The target was an allophanate hydrolase C-terminal domain-containing protein.

Target sequence: MKELFVNGTLMRGLELHSNLSDAEFIGEFKTAPCYRLYSIDDIHPGMYEIASDETNGVSVAGEIYRMSDECWAKVESGEPPYLYCGPVKLDDGRTVDGILFPREKAEGIHKDISDLGDWRIYEASKA

Starting nanobody, numbered sequentially along the chain: QVQLVESGGGLVQAGGSLRLSCTASGRTDNIIFMAWFRQAPGKEREFLATVIFISDTPYYMDSVKGRFTISRDKGKNTVYLQMDSLKPEDTAVYYCTALAEYLDPKRYWGQGTQVTVSS

Predicted complex (target, then binder):
């Protein structure tokens, strides 16, 4: 069984959440304050960890699900391009697998929404 | 379909308070958030505050943090905007909005309620 931190359209009530139909909802969580968050083409977020010598990180809100390897493969196959599974530090000191996005494909290219720290708040902020 | 009905606007003296309400009706079981915006004459709509229904988490823009409070009555699908320490600059039409998953369209808006703050 794997635990996965999700911070975008896989969350409850959002567009891809049905891909977690075989997963167990664990709860609401936040990352450690060492991430940046972007809106990728206004479709989904992209999150990356800042470099160790940088201080402009934020905590990003999300959810954790527990799932089988089979369920995980289904989720991964349904994710948009460039999103990938990798280690994510939580604000409680744990490191879990989470959904990440390459910095070089976000920074300077897409809209920085790190000040909001939550994809759902970004969606709410649109007029 | 989701319908949003706003109330509570009016005329108030500077330094005063108002409480706005927005009730969602119709297919409300998939609402992800409700939020408040305002639009002063000649300006673009300004996002003020939201509450994320799933986590019951409020968020405020800095311009209203500490003066405005968003809250929710889960039993009535109603959100409130308590506005304290009102300033003439808060004069605007206030709009409620909601996002509902699995509907087309997903985003819904109220008709707005006027708030006028006199000096």
């Amino acid at each position: 069984m794997k635990e996965l931190f999700v911070n975008g359209t896989l969350m409850r009530g959002l567009e891809l959440h049905s891909n977690l139909s075989d997963a167990e909802f664990i709860g609401e969580f936040k990352t450690a304050p060492c991430y940046r968050l972007y809106s990728i083409d206004d479709i989904h977020p992209g999150m990356y960890e800042i470099a160790s010598d940088e201080t402009n990180g934020v905590s990003v809100a999300g959810e954790i699900y527990r799932m089988s390897d089979e369920c995980w493969a289904k989720v991964e196959s349904g994710e948009p391009p460039y999103l990938y599974c990798g280690p994510v530090k939580l604000d409680d000191g744990r490191t879990v697998d989470g959904i990440l996005f390459p910095r070089e494909k976000a920074e300077g290219i897409h809209k920085d929404i790190s000040d909001l720290g939550d994809w759902r708040i970004y969606e709410a902020s649109k007029a | 379909q989701v319908q949003l009905v706003e109330s509570g606007g009016g005329l108030v003296q500077a330094g005063g308070s108002l409480r706005l309400s927005c009730t969602a009706s119709g297919r409300t079981d998939n609402i992800i958030f409700m939020a408040w915006f305002r639009q002063a004459p000649g300006k673009e709509r300004e996002f003020l505050a939201t509450v994320i229904f799933i986590s019951d988490t409020p968020y405020y823009m800095d311009s209203v943090k500490g003066r405005f409070t968003i809250s929710r009555d889960k039993g009535k699908n109603t959100v409130y905007l308590q506005m304290d320490s009102l300033k003439p600059e808060d004069t605007a039409v206030y709009y409620c909005t909601a996002l509902a998953e699995y509907l087309d369209p997903k985003r819904y808006w109220g008709q707005g309620t006027q708030v006028t703050v006199s000096s």

All structures here were modelled, and every effect on binding was predicted from those models rather than measured.

The first step was Ile52Trp+Arg107Glu. The binder's Ile52, in CDR2, had rested against target Arg120, while Arg107, in CDR3, hydrogen-bonded to the target backbone at Glu123, Ala124 and Lys126. Predicted binding was greatly reduced. The nanobody docked differently, with Trp52 against target Glu76 and Glu107 engaging target Tyr82, Glu104 and Lys105. Arginine suits the exposed carbonyls at the end of a helix, so glutamate probably removed an anchor, though the bulky tryptophan may also have contributed.

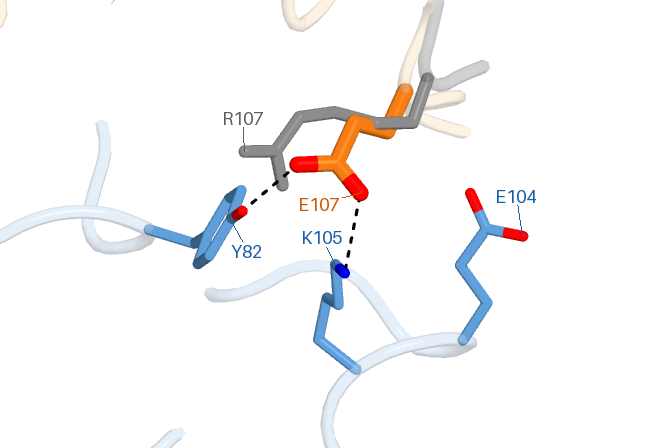
Arg107Glu near target Tyr82, Glu104 and Lys105, with the old binder overlaid on the new pose (old side chain gray, new orange, target blue). Only one of the repeated predictions is pictured each time, with dashes for its possible hydrogen bonds; some don't hold up in repeat predictions, and the text doesn't count them.

Back on the starting design, Ile32Val+Tyr59Leu changed a CDR1 contact with target Gly13 and a CDR2 contact with target Leu116 and Ile121. This reduced predicted binding. Val32 still touched Gly13, but the binder shifted and Leu59 lay against target Arg120 and Ile121. Tyrosine's broad ring may have seated the binder better.

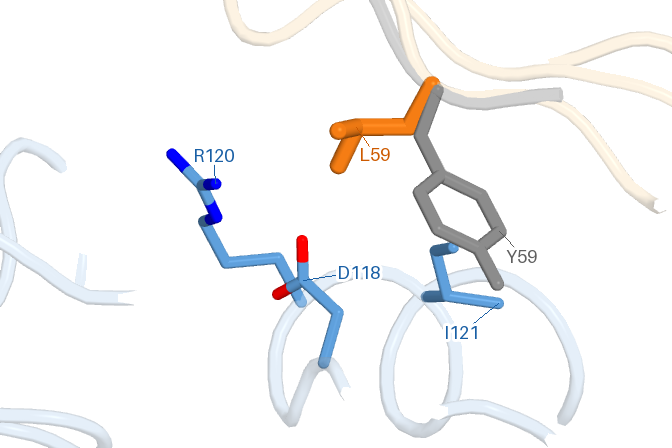
Tyr59Leu beside target Arg120 and Ile121, with the old binder overlaid on the new pose.

Next came Phe33Tyr+Arg107Phe. Phe33, in CDR1, had leaned on target Glu123 and Ala124, the same stretch that Arg107 held. Predicted binding was sharply reduced, and the nanobody could not be placed reliably. Phenylalanine cannot donate arginine's hydrogen bonds, which plausibly explained part of the loss.

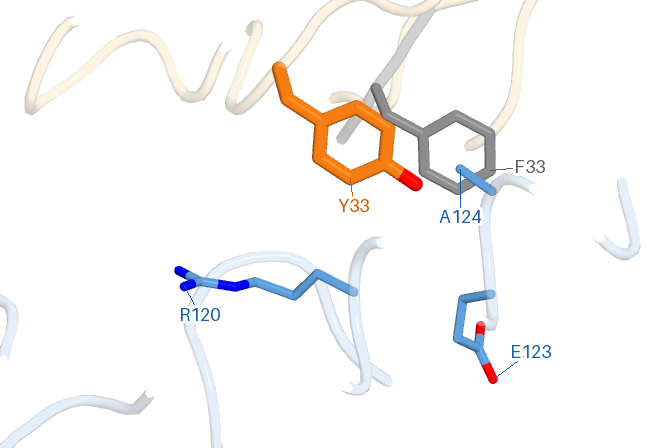
Phe33Tyr with target Arg120, Glu123 and Ala124.

Phe33Leu+Ile52Tyr replaced the ring on target Glu123 and Ala124 and the branched side chain on target Arg120. The result was a large reduction in predicted binding. Tyr52 still met Arg120, but Leu33 reached only Ala124, and binder Tyr59 lost target Leu116. Less bulk at one position and more at the other may have spoiled the fit along the helix.

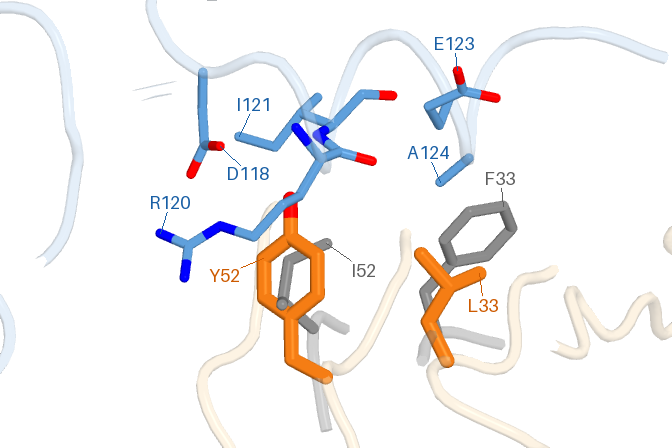
Phe33Leu+Ile52Tyr beside target Arg120, Glu123 and Ala124.

Ile52Thr+Glu101Asp shortened both the residue on target Arg120 and a CDR3 residue that touched target Gly13. Predicted binding was strongly reduced. With no trustworthy pose, the cause was unclear, although threonine offers less nonpolar surface to arginine's long stem.

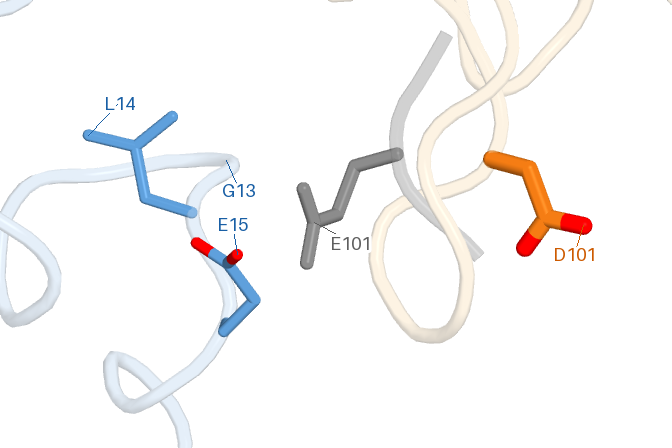
Glu101Asp with target Gly13, Leu14 and Glu15.

Phe33Tyr+Tyr59Leu combined earlier edits to the rings covering target Glu123 and Ala124, and Leu116 and Ile121, respectively. The pair greatly reduced predicted binding and gave no dependable pose. Leu59 had been less damaging alongside Val32, hinting that a hydroxyl at position 33 fitted poorly.

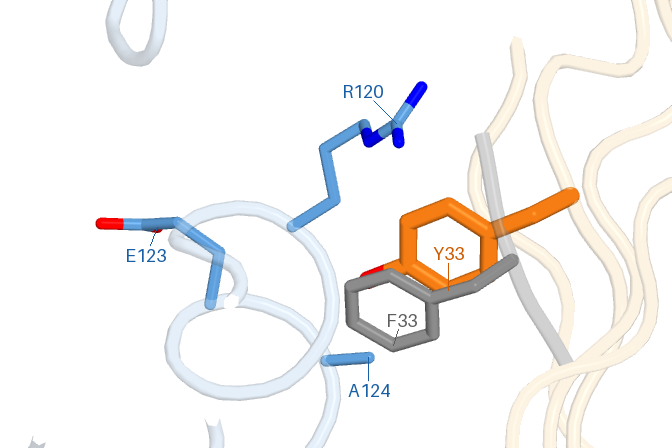
Phe33Tyr shown against target Arg120, Glu123 and Ala124.

The following step, Ile54Val+Ser55Asn, edited CDR2 neighbors that touched target Arg12 and Glu28, respectively. Predicted binding improved, and this design became the current lead. Val54 kept the Arg12 contact, while Asn55 added a hydrogen bond to Glu28. The longer amide probably reached that acidic residue more easily than serine, although its effect could not be separated from valine's.

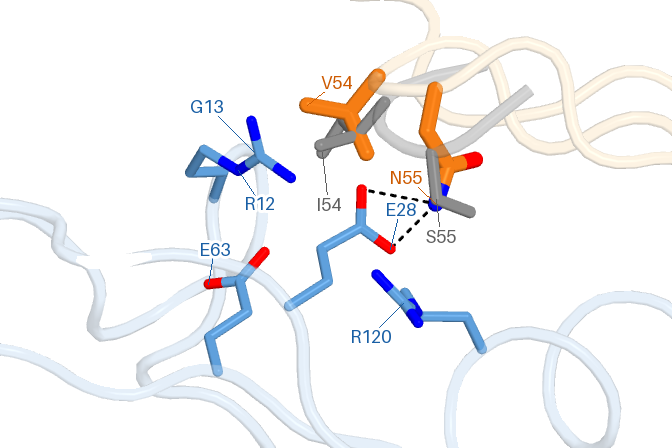
Ile54Val+Ser55Asn beside target Arg12 and Glu28.

On that lead, Tyr59Val+Arg107Thr changed the ring over target Leu116 and Ile121 and the arginine at the helix end. Predicted binding was much reduced, and no convincing pose emerged. Both replacements were likely too short to make the original contacts.

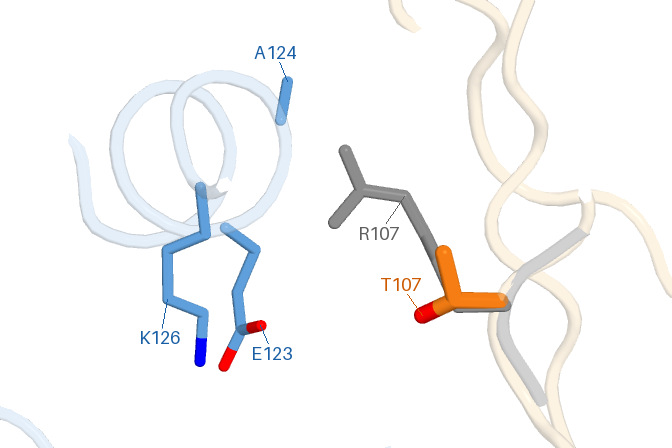
Arg107Thr near target Glu123, Ala124 and Lys126, with the variant overlaid on the earlier pose.

Thr50Ser+Glu101Arg followed. In the current lead, CDR2's Thr50 sat on target Ala124, while Glu101 touched target Gly13 and Leu14 and hydrogen-bonded to the backbone of Glu15. The edits reduced predicted binding steeply. Ser50 only grazed Ala124, and Arg101 hardly met Gly13 and Leu14. Losing threonine's methyl group and glutamate's hydrogen bond probably loosened two patches at once.

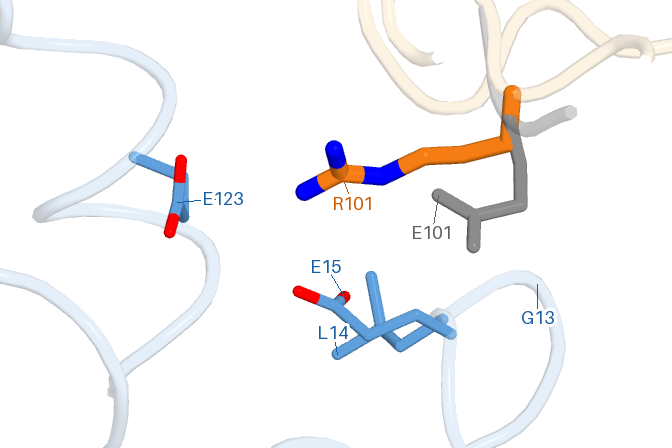
Glu101Arg with target Gly13, Leu14 and Glu15.

Asp29Ser+Glu101Val paired a CDR1 position lacking any stable target contact with that same glutamate on the target's Gly13 to Glu15 loop. Predicted binding was improved, and both edits entered the current lead. Val101 rested against target Glu15, as binder Pro105 now did too. Removing a negative charge near Glu15 may have outweighed the lost hydrogen bond, though Ser29 could have helped indirectly.

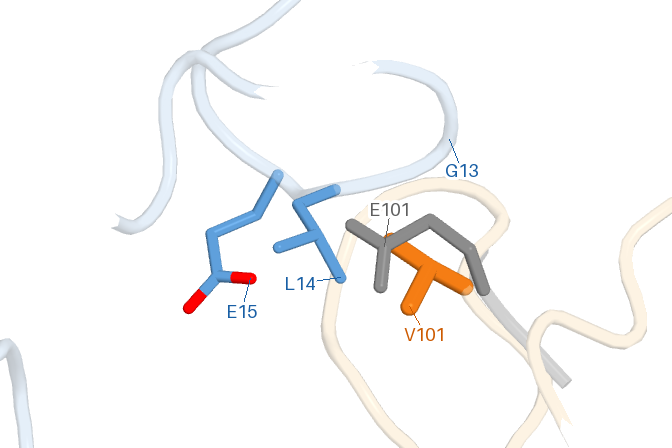
Glu101Val with target Gly13, Leu14 and Glu15.

Ile32Thr+Met34Ile altered CDR1, where Ile32 lay against target Gly13 and Leu14 and Met34 had no consistent target partner. This improved predicted binding, making the variant the current lead. Thr32 touched Gly13 and hydrogen-bonded to its backbone, binder Val101 also reached Gly13, and Ile34 stayed out of steady contact. Glycine leaves its backbone accessible, which probably suited a small hydroxyl side chain, while Ile34 may have adjusted the binder's loop.

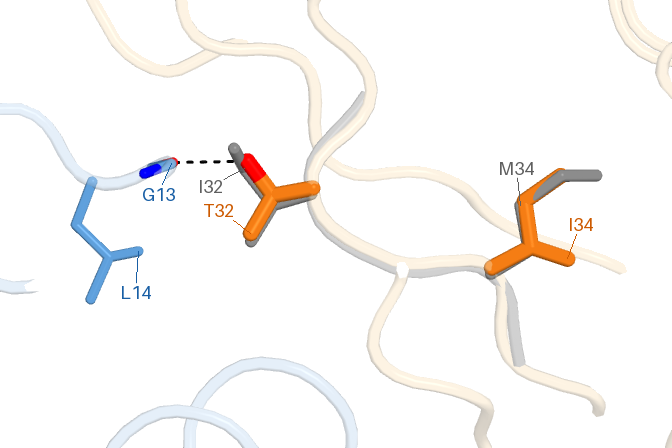
Ile32Thr+Met34Ile with target Gly13 and Leu14.

Asn30Tyr+Pro105Ser changed a CDR1 residue with no lasting target contact and the CDR3 proline on target Glu15. Predicted binding was reduced. Tyr30 found no stable partner and Ser105 merely brushed Glu15, although binder Tyr102 gained a hydrogen bond to target Gly13. Proline's ring may have supplied both contact surface and loop stiffness.

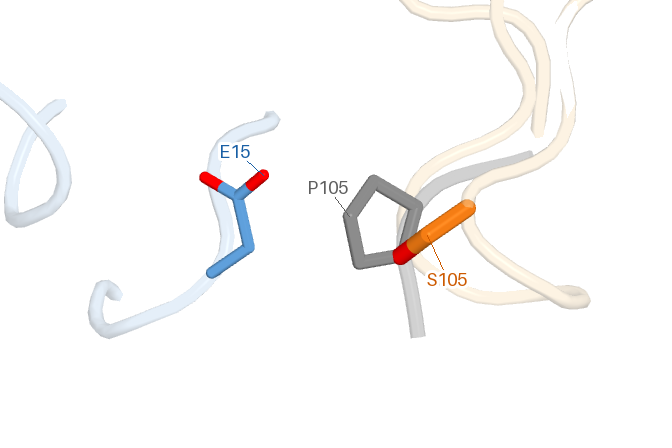
Pro105Ser beside target Glu15.

Pro105Glu+Arg107Gly edited the same Glu15 contact together with the arginine bonded to the target backbone. Here predicted binding was severely reduced. Neither new residue held on to the target, and the binder's framework Phe37 lost target Lys126. Glycine had no side chain to cap the helix, and Glu105 may have been repelled by Glu15.

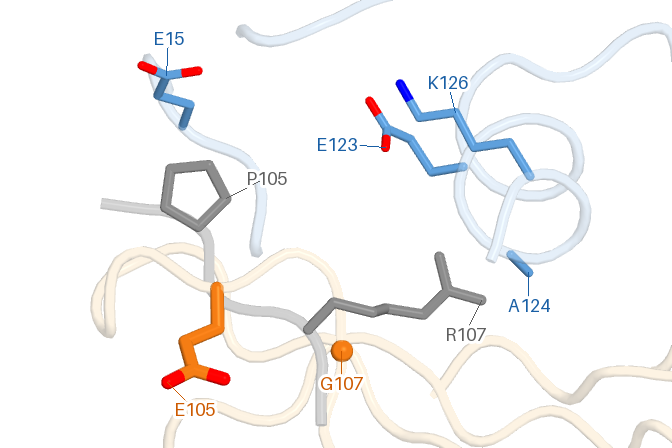
Pro105Glu+Arg107Gly with target Glu15, Glu123, Ala124 and Lys126.

Phe33Trp+Ala35Val enlarged the ring on target Glu123 and Ala124 and a CDR1 alanine that scarcely reached Ala124. Predicted binding was greatly reduced. Trp33 added target Leu14 and Arg120 to its contacts, Val35 met Ala124, and new salt bridges formed. However, binder Phe37, Tyr59 and Val101 lost target Lys126, Leu116 and Gly13, respectively. Extra bulk in the middle seemed to pry the edges apart.

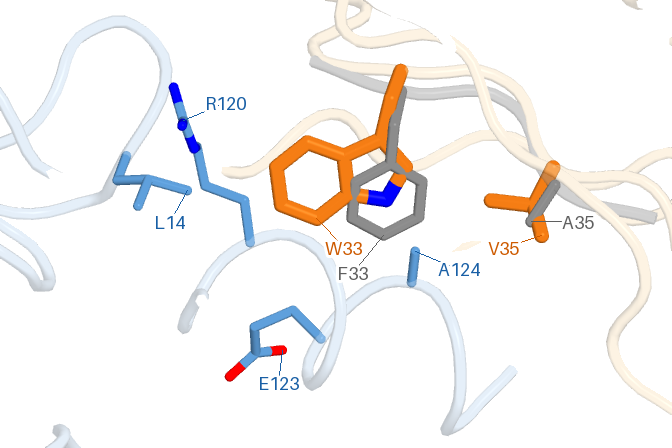
Phe33Trp+Ala35Val with target Leu14, Arg120, Glu123 and Ala124.

Asn55Gly+Val101Glu replaced the amide bonded to target Glu28 and the valine lying along target Gly13, Leu14 and Glu15. A large reduction in predicted binding followed. Gly55 let go of Glu28. Glu101 regained its backbone hydrogen bond but sat close to Glu15's negative charge, and binder Pro105 lost that residue. Charge repulsion and the missing Glu28 bond likely both mattered.

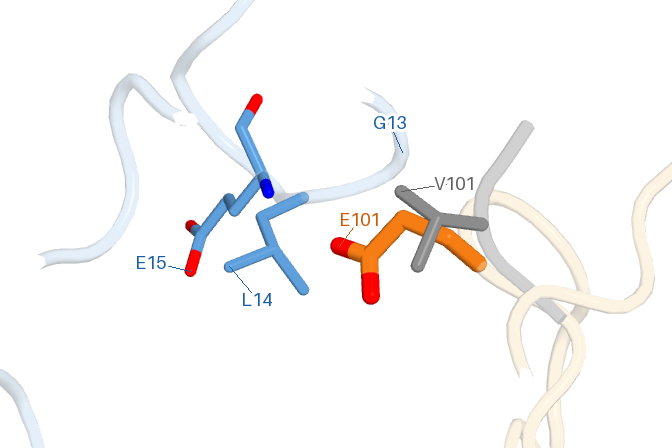
Val101Glu beside target Gly13, Leu14 and Glu15.

Ile52Asp+Val54Asp put acids in place of the nonpolar residues against target Arg120 and Arg12. Predicted binding was sharply reduced, leaving no reliable pose to inspect. One reading is that these arginines served mainly as surfaces to lean on, where burying a short, charged side chain was costly.

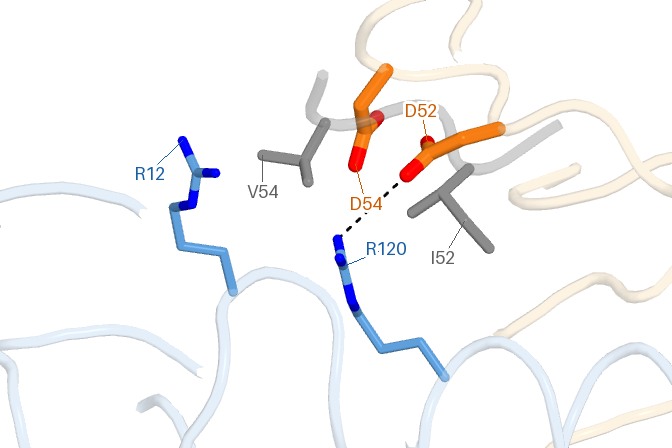
Ile52Asp+Val54Asp with target Arg12 and Arg120.

Thr32Ser+Val54Asp changed the residue hydrogen-bonded to target Gly13 and the valine on target Arg12. This step reduced predicted binding. Ser32 kept the hydrogen bond and Asp54 still touched Arg12, but the new acid lay near target Glu63, and binder Val101 lost Gly13. Repulsion from Glu63 was a plausible cause, perhaps compounded by the loss of threonine's methyl group.

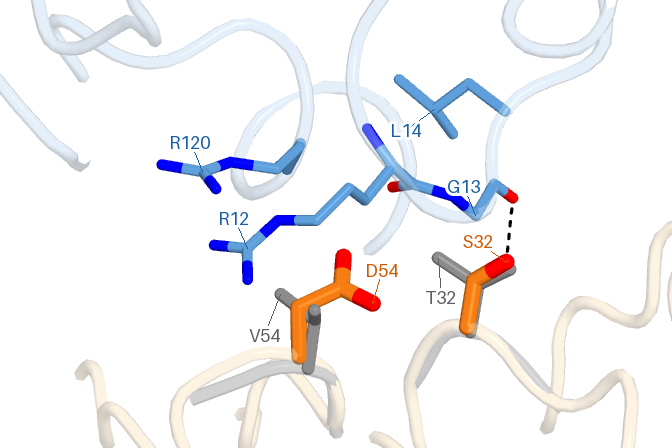
Thr32Ser+Val54Asp with target Arg12, Gly13 and Leu14.

The best design overall carried Asp29Ser+Ile32Thr+Met34Ile+Ile54Val+Ser55Asn+Glu101Val. Its predicted binding was greatly improved over the start, and its interface was modelled with confidence.

Final sequence: QVQLVESGGGLVQAGGSLRLSCTASGRTSNITFIAWFRQAPGKEREFLATVIFVNDTPYYMDSVKGRFTISRDKGKNTVYLQMDSLKPEDTAVYYCTALAVYLDPKRYWGQGTQVTVSS

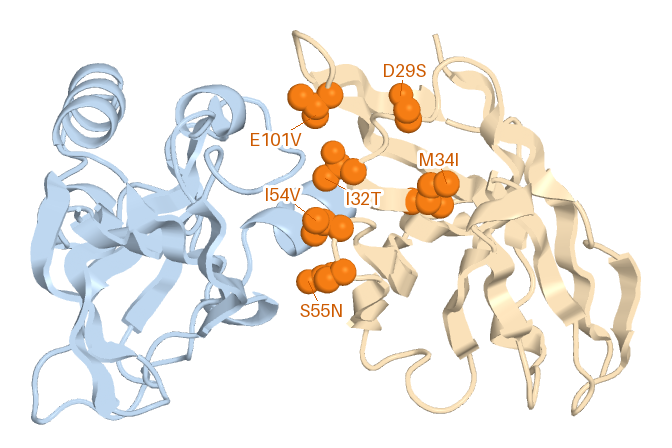
The final complex, with the target pale blue, the binder pale orange and the edited side chains as orange spheres.

The predictions favored keeping the binder's original grip on the target's C-terminal region. That meant Arg107 donating hydrogen bonds to the helix end, Phe33 and Thr50 over target Ala124, Ile52 against target Arg120, and Tyr59 across target Leu116 and Ile121. The binder's framework residues Phe37, Phe47 and Trp109, which were never edited, covered the target's last few residues.

Around that core, the favored binder had a small hydroxyl side chain at position 32 for target Gly13, an amide at 55 for target Glu28, and compact nonpolar residues at 54 for target Arg12 and at 101 and 105 for target Glu15. Because edits came in pairs, these individual preferences remained inferences. The predictions argued against replacing Arg107, resizing the side chains at 33, 52 and 59, or placing acids near target Glu15 and Glu63, even where a neighboring arginine seemed to invite one.